Engineer: How does a binder grip a surface where a few hydrophobic side chains lie among acidic and basic loops? That is the problem posed by this site on a gamma-butyrobetaine hydroxylase-like N-terminal domain-containing protein from Pseudomonadota.

The target sequence is: MSSWPTEIRLSKDRRTLHVSFDDGASHALSAELLRVESPSAEVQGHGPTQKKTEPGKAEVEILSVEPVGHYAVKLTFDDMHDTGIFGWDYLRELGETGEAKMQAYLDALAAQGLSREPLRRR

The starting nanobody is: QLQLVESGGGLVQAGGSLRLSCTASGSTRAQGWFRQGPGKEREFVAVIRRKSGIIYYVDSVKGRFTISRDNAKNTLYLQMNSLKSEDTAVYYCAAVDINYVGKLYWGKGTRVTVSS

Structure prediction before any mutation:
């Protein structure tokens, strides 16, 4: 492994995951970013052309952060998505490229006439 | 320990409707529906958050299915309209306990069969 997390901390509002690494890098990852870029097959599909642009996740919250072996965490979101296993290298990638990934996601939503805003019961 | 009991499954012709119910033994932070079709993995269908009322649907059911909740009866509903053969599955209720958010609780499932 290229580096190890020294801290993984969920914010009080459950909308930000803070990850620090042993080389001094520190990232604040939004729950939305983690959710729409989840490594789960439900999001990524079976190949790069099958990736889903899932709308309505702007207010998603992280319910739990569970260790998986010594190499990852499983995140459970309040939309009941619980199949994403985030490895340390992927968490670092999201920290380093998160703005670019969010912009690409927002562009994809716009191209499909979709919104990041959730539906609400009236 | 939160318990979930589904009902309302059955046999229905394509184009028909069913309403599924799920009663929870305690208060929940969120409740939702998953389904597992023959030879397929379990898939998410819909969820509603208790406090905010935020709703999510899988794309394949949008416009046809409506999730709702009766807070007084602690009961979740799924109104399924314009049913298709692809909707054939065992439907499972799922919930997050209001106080213990680290676990999803599951019902035993109710079978929905859509015939052509």
């Amino acid at each position: 492994m290229s580096s190890w997390p020294t801290e993984i901390r969920l914010s009080k509002d459950r909308r930000t995951l803070h990850v620090s690494f042993d080389d001094g890098a520190s990232h604040a990852l939004s729950a939305e970013l983690l959710r729409v870029e989840s490594p789960s097959a439900e999001v990524q599909g079976h190949g790069p052309t099958q990736k889903k642009t899932e709308p309505g996740k702007a207010e998603v919250e992280i319910l739990s952060v569970e260790p998986v072996g010594h190499y990852a965490v499983k995140l459970t979101f309040d939309d009941m998505h619980d199949t994403g296993i985030f490895g340390w290298d992927y968490l670092r990638e999201l920290g380093e490229t998160g703005e670019a990934k969010m912009q690409a996601y927002l562009d994809a939503l716009a191209a499909q006439g979709l919104s990041r805003e959730p539906l609400r019961r009236r | 320990q939160l318990q979930l009991v589904e009902s309302g499954g059955g046999l229905v012709q394509a184009g028909g409707s069913l309403r599924l119910s799920c009663t929870a033994s305690g208060s929940t932070r969120a409740q939702g529906w998953f389904r597992q079709g023959p030879g397929k993995e379990r898939e998410f269908v819909a969820v509603i958050r208790r406090k905010s009322g935020i709703i999510y649907y899988v794309d394949s059911v949008k416009g046809r299915f409506t999730i709702s909740r009766d807070n007084a009866k602690n009961t979740l509903y799924l109104q399924m309209n314009s049913l298709k053969s692809e909707d054939t599955a065992v439907y499972y209720c799922a919930a997050v306990d209001i106080n213990y958010v680290g676990k999803l609780y599951w019902g035993k499932g109710t079978r929905v069969t859509v015939s052509s």

Analyst: All the structures and outcomes here are computed, and none has been tested experimentally. Numbering is sequential along each chain, with no antibody scheme. Initially, binder Phe34, Val47, Ala94 and Leu104 surround target Met80, while binder Gly53 and Ile55 form backbone hydrogen bonds with the target's C-terminal loop. Each step edits the parent sequence, meaning the best design so far.

Engineer: What does Gln31Phe do?

Analyst: Binder Gln31 only grazes target Met80. With the edit, predicted affinity is essentially unchanged, so the parent sequence stays. The phenylalanine is just as peripheral, which suggests that the ring finds little to bury itself against.

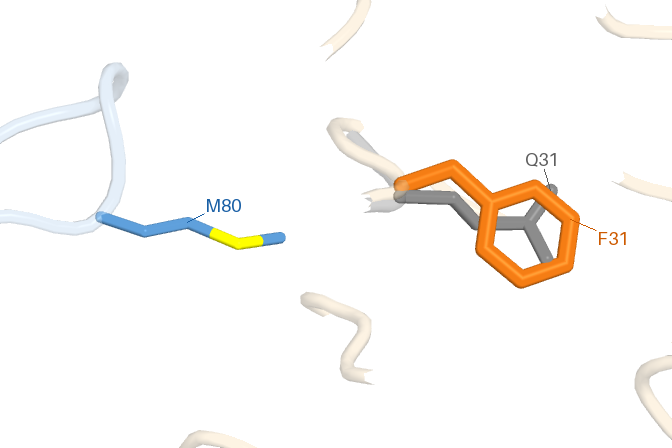
Gln31Phe near target Met80, with the old side chain gray, the new one orange and target residues blue. In every panel, a dashed line is a polar contact in that particular model; only those that persist from model to model count as bonds in the text.

Engineer: And Arg29Lys?

Analyst: Binder Arg29 has marginal contact with target Leu63. The calculation is indifferent, and arginine remains. Lysine forms a salt bridge with target Glu61 but also approaches the positive target Arg14, so attraction and repulsion may cancel.

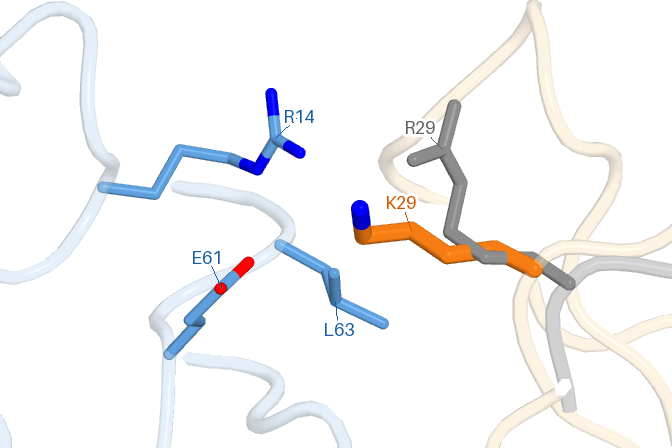
Arg29Lys with target Arg14, Glu61 and Leu63.

Engineer: What about Ile55Tyr?

Analyst: Binder Ile55 pairs its backbone with target Leu119 and rests against target Arg121. Predicted affinity is much higher, and the edit enters the parent sequence. Tyrosine keeps the backbone bond and lies across target Leu119, Arg120 and Arg121. Binder Tyr56 gains a hydrogen bond to the target Gly56 backbone, and binder Tyr57 trades packing on Leu119 for a hydrogen bond to Arg121. The broad ring probably supports the loop and helps seat its own neighbors.

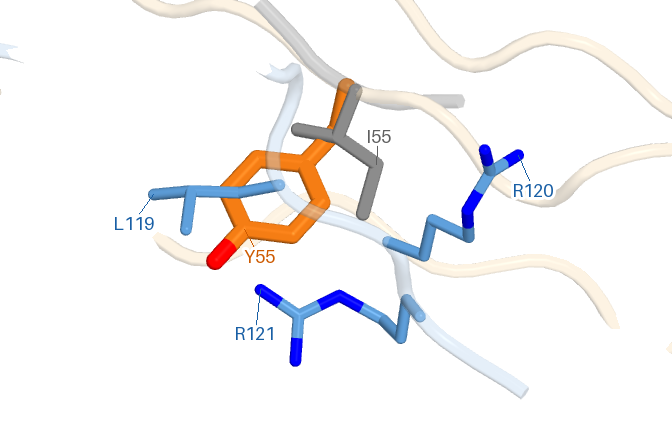
Ile55Tyr with target Leu119, Arg120 and Arg121.

Engineer: How does Arg49Lys fare?

Analyst: Binder Arg49 forms salt bridges with target Glu61 and Asp78 and bonds to the target Glu59 backbone, with target Arg15 nearby. The predicted effect is positive, so lysine is carried forward. It retains only the packing and salt bridge with Asp78. Relief from repulsion by Arg15 may outweigh the lost bonds.

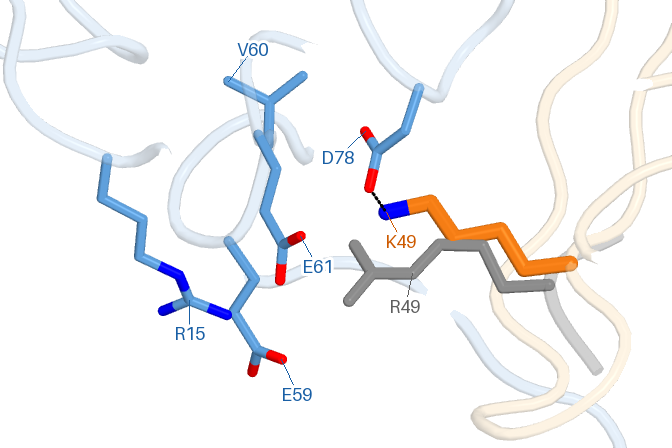
Arg49Lys with target Arg15, Glu59, Glu61 and Asp78.

Engineer: What happens with Gly102His?

Analyst: Binder Gly102 skims target Ser64 and Glu66. The predicted effect is neutral, and glycine stays. Histidine merely brushes those residues and target Leu63, apparently too lightly to matter.

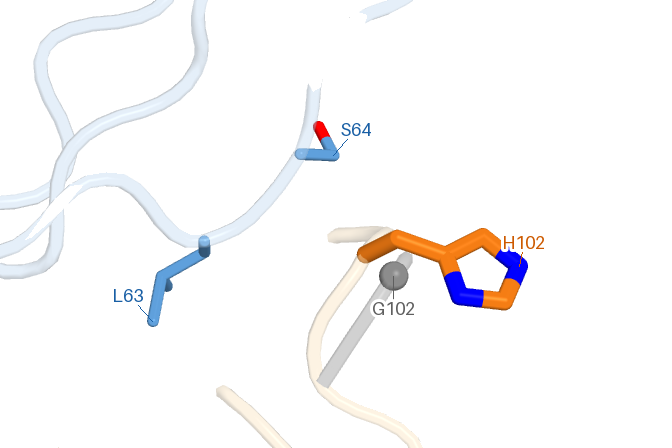
Gly102His with target Leu63 and Ser64.

Engineer: What does Tyr55Thr show?

Analyst: Binder Tyr55 spans target Leu119 through Arg121. Threonine is strongly disfavored by the calculation. The backbone bond to Leu119 survives, but the packing disappears, as do hydrogen bonds from binder Tyr57 and Ile67 to Arg121. Backbone pairing alone seems insufficient to hold this loop well.

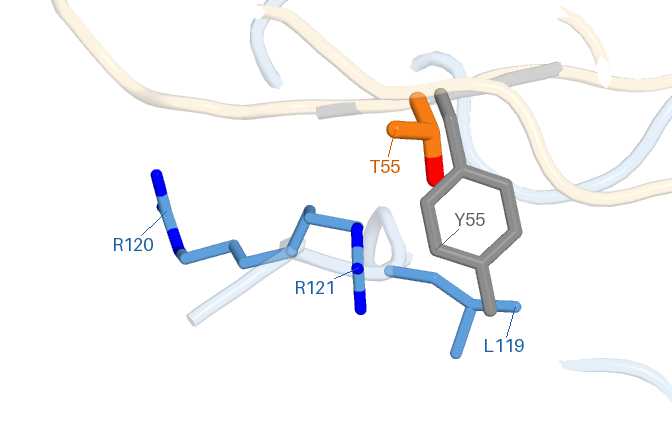
Tyr55Thr with target Leu119, Arg120 and Arg121.

Engineer: And Tyr55Phe?

Analyst: This removes the hydroxyl from the binder ring lying along those same three target residues. Predicted affinity holds about level, and the parent sequence keeps tyrosine. Phenylalanine reproduces both the packing and the backbone bond. Set beside isoleucine and threonine, it points to the aromatic ring as the useful feature.

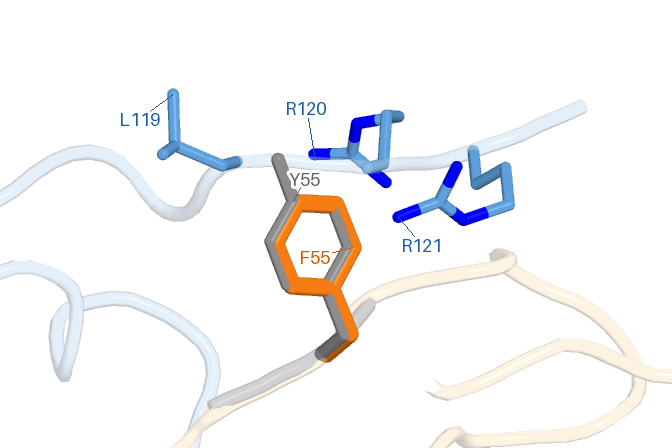
Tyr55Phe with target Leu119, Arg120 and Arg121.

Engineer: Where does Val47Gln lead?

Analyst: Binder Val47 sits against target Asp79 and Met80. Predicted affinity is much lower. Glutamine keeps both contacts and adds a hydrogen bond to the target Asp78 backbone, but binder Ala94 loses Met80. A longer, polar side chain may disturb the fit around the methionine and cost more to bury than the bond repays.

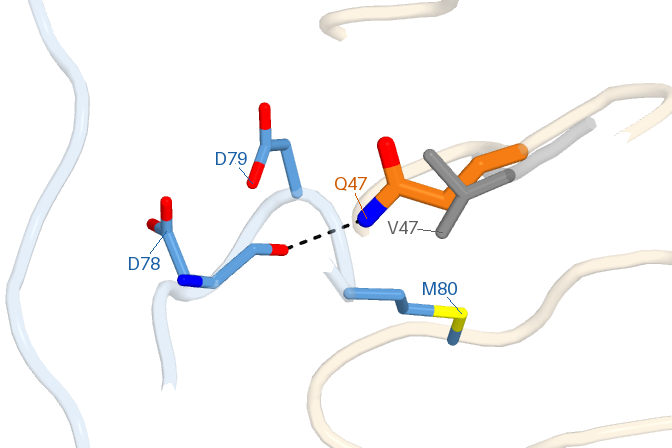
Val47Gln with target Asp78, Asp79 and Met80.

Engineer: How about Ser52Trp?

Analyst: Binder Ser52 hardly reaches target Arg120 and Arg121. This step has a large negative predicted effect. Tryptophan settles on Arg120, while binder Ile54 loses its contact there, so the ring may be displacing a more useful interaction.

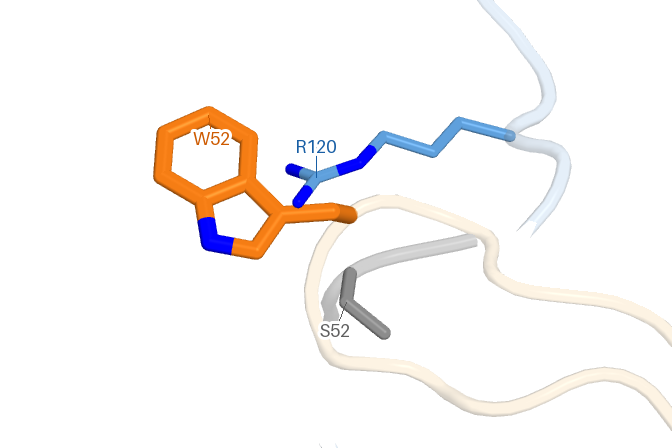
Ser52Trp with target Arg120.

Engineer: What follows from Ala30Asp?

Analyst: Binder Ala30 lies just within reach of target Asp78 and Met80. The calculation heavily disfavors the edit. The new carboxylate sits near Asp78, and although binder Arg29 gains salt bridges, binder Ala94 and Val96 lose their packing on target Met80 and Leu63, respectively. Charge repulsion in a tight space is a likely cause.

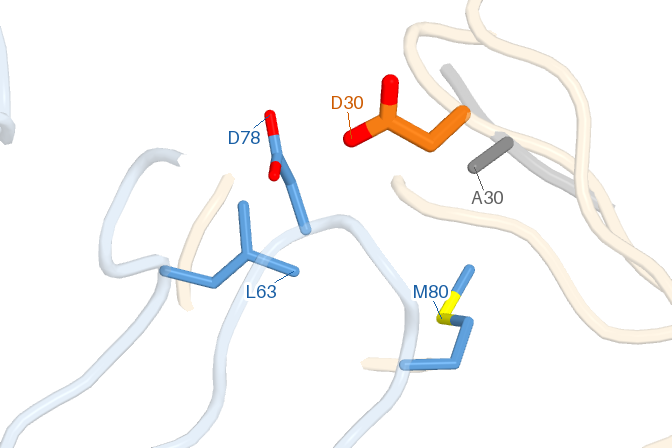
Ala30Asp with target Leu63, Asp78 and Met80.

Engineer: And Val47Trp?

Analyst: The binder's valine again starts against target Asp79 and Met80. Predicted affinity falls sharply. Tryptophan touches Met80 and bonds to the target Asp78 backbone, but binder Tyr56 loses its hold on target Gly56 and Lys57. Together with glutamine, this suggests that there is little room beyond a valine, whatever the polarity.

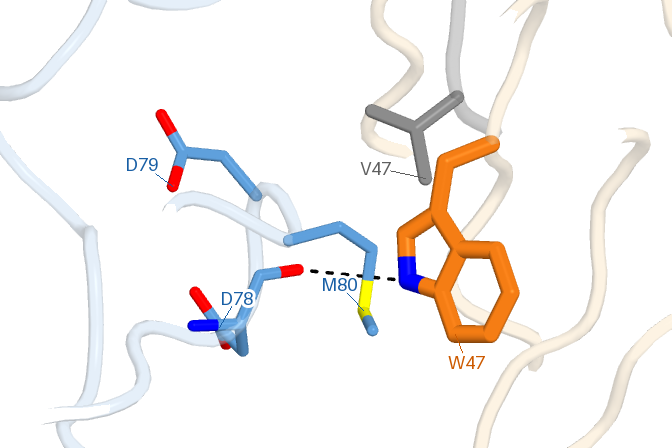
Val47Trp with target Asp78, Asp79 and Met80.

Engineer: What does Ala94Leu change?

Analyst: Binder Ala94 contacts target Met80. Predicted affinity is lower with leucine. It still meets Met80, and binder Phe44 now does too, but binder Tyr56 no longer packs against target Gly56. The extra volume probably shifts how the binder sits.

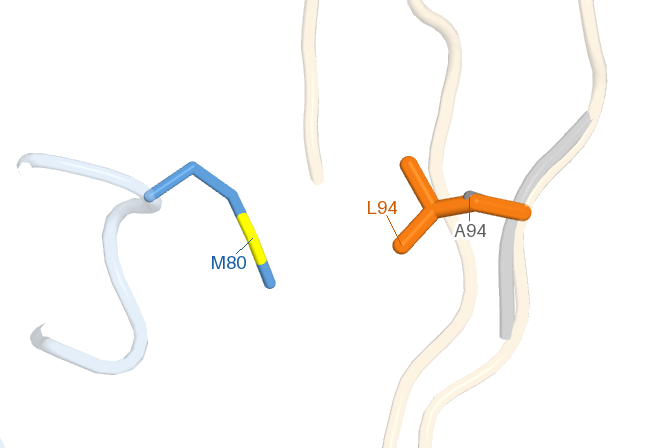
Ala94Leu with target Met80, the old binder laid onto the new pose.

Engineer: How is Ala30Tyr judged?

Analyst: The binder's alanine has only glancing contact with target Asp78 and Met80. The predicted effect is strongly negative. Tyrosine hydrogen-bonds to target Glu61 and Asp78 and reaches target Leu63, yet binder Val47 loses target Asp79 and binder Tyr56 loses target Gly56. As with aspartate, a larger residue here seems to unsettle contacts elsewhere.

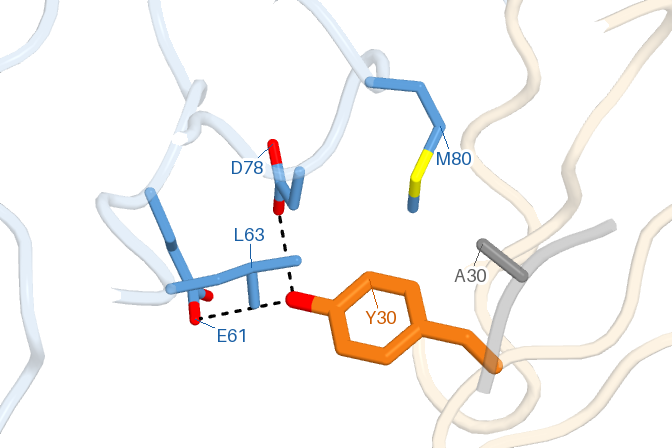
Ala30Tyr with target Glu61, Leu63, Asp78 and Met80.

Engineer: What about Ile54Ser?

Analyst: Binder Ile54 nestles among target Glu59, Pro118 and Arg120. Serine gives far lower predicted affinity. It touches Pro118 and hydrogen-bonds to Arg120, but gives up the packing against Glu59 and Arg120. The polar bond apparently cannot replace that nonpolar surface.

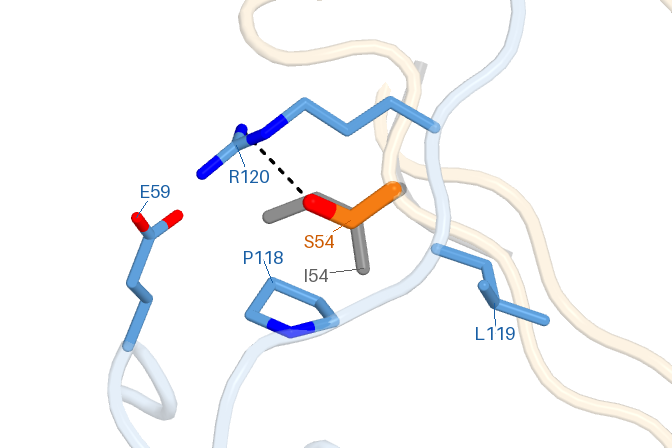
Ile54Ser with target Glu59, Pro118, Leu119 and Arg120.

Engineer: And Ile54Trp?

Analyst: The same binder isoleucine, touching target Glu59, Pro118 and Arg120, becomes a large aromatic. This is strongly disfavored by the calculation. Tryptophan keeps all those partners, so the contacts do not explain the result. Its shape may simply fit less well.

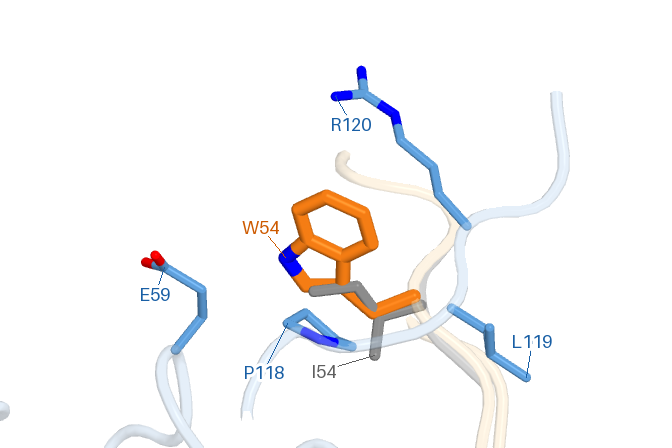
Ile54Trp with target Glu59, Pro118, Leu119 and Arg120.

Engineer: What happens with Leu104Arg?

Analyst: Binder Leu104 leans on target Met80. Predicted affinity is higher, and arginine joins the parent sequence. It preserves that packing, hydrogen-bonds to the Met80 backbone and forms a salt bridge with target Asp82. Its aliphatic stem probably stands in for leucine while its charged tip reaches polar partners. Binder Arg29 also pairs with target Glu61, though close to target Arg14.

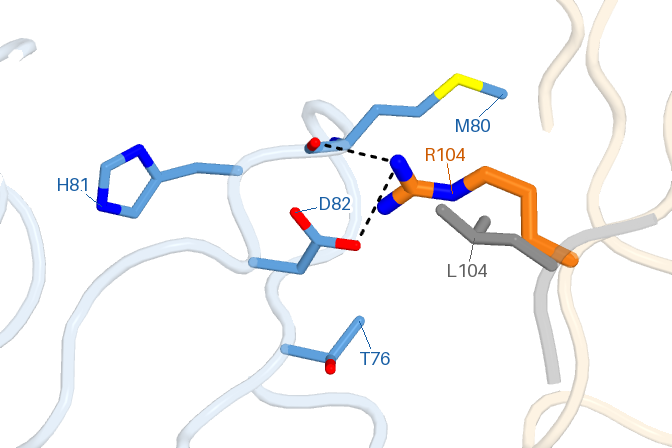
Leu104Arg with target Thr76, Met80, His81 and Asp82.

Engineer: How does Ala95Arg fare?

Analyst: Binder Ala95 scarcely meets target Met80. Predicted affinity drops steeply. The arginine finds no steady target partner, while binder Arg29 loses its salt bridge and binder Val47 loses target Asp79. The harm is probably indirect, through rearrangement of the binder around a bulky side chain.

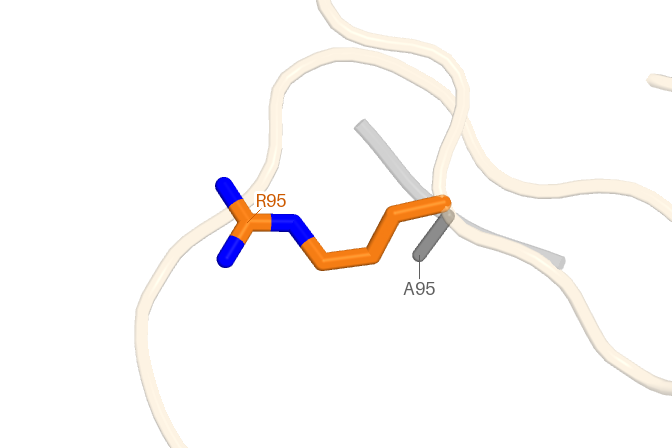
Ala95Arg, the old binder laid onto the new pose, with no target residue close enough to draw.

Engineer: What does Gly32Phe do?

Analyst: Binder Gly32 lies at the fringe of target Met80. The edit has a large negative predicted effect. Phenylalanine packs against Met80, but binder Val47 loses both that residue and target Asp79. The ring likely takes up space that the target loop needs.

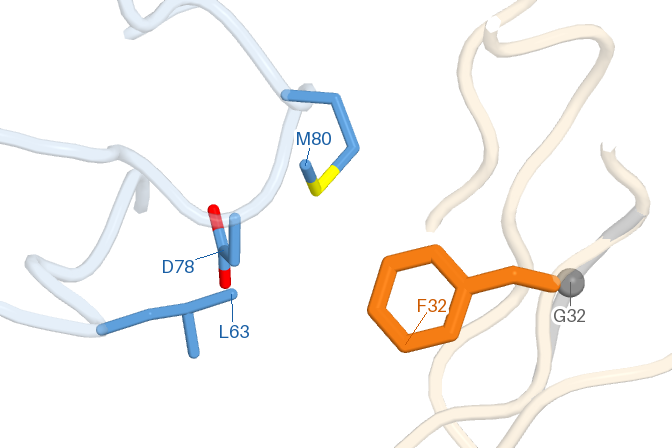
Gly32Phe with target Leu63, Asp78 and Met80, the old binder laid onto the new pose.

Engineer: And Gly53Glu?

Analyst: Binder Gly53 pairs its backbone with target Arg121. The calculation disfavors glutamate. The bond persists and packing on Arg121 is added, so the contacts offer no clear explanation. This turn may prefer a backbone shape that glycine adopts more easily.

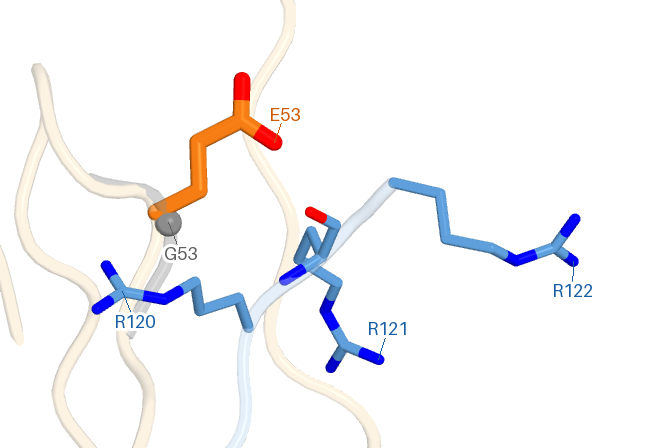
Gly53Glu with target Arg120, Arg121 and Arg122.

Engineer: Which design comes out best overall?

Analyst: The one carrying Arg49Lys/Ile55Tyr/Leu104Arg. Its predicted affinity is much higher than that of the start, and its interface is modelled with confidence.

Its sequence is: QLQLVESGGGLVQAGGSLRLSCTASGSTRAQGWFRQGPGKEREFVAVIKRKSGIYYYVDSVKGRFTISRDNAKNTLYLQMNSLKSEDTAVYYCAAVDINYVGKRYWGKGTRVTVSS

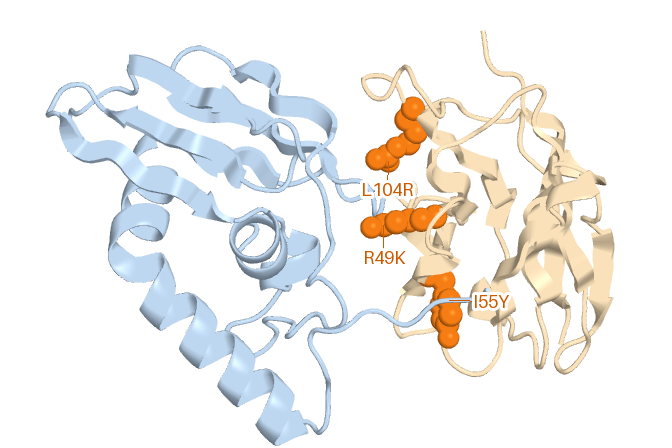
The final complex, with the target pale blue, the binder pale orange and the side chains of Arg49Lys/Ile55Tyr/Leu104Arg as orange spheres.

Engineer: So what does this target want from a binder?

Analyst: Along the target loop from Pro118 to Arg121, the predictions favor backbone pairing supported by an aromatic ring at binder position 55, either tyrosine or phenylalanine. Beside it they prefer binder Ile54, Gly53 and Ser52 to the replacements tried.

At the acidic residues, they favor binder Lys49 facing target Asp78 and binder Arg104 reaching target Asp82. Placement seems to matter as much as charge, because target Arg14 and Arg15 lie near the acidic patch.

Around target Met80, the favored arrangement uses binder Phe34, the stem of Arg104, and compact nonpolar residues at 47 and 94, with small residues at 30, 32 and 95. Binder Val96 and Val101 cover target Leu63, and binder Tyr56 holds target Gly56 and Lys57, though no edit tests these contacts or Phe34 directly.

The predictions argue against crowding the pocket for Met80, placing an acid beside Asp78, or trading established packing for an extra hydrogen bond.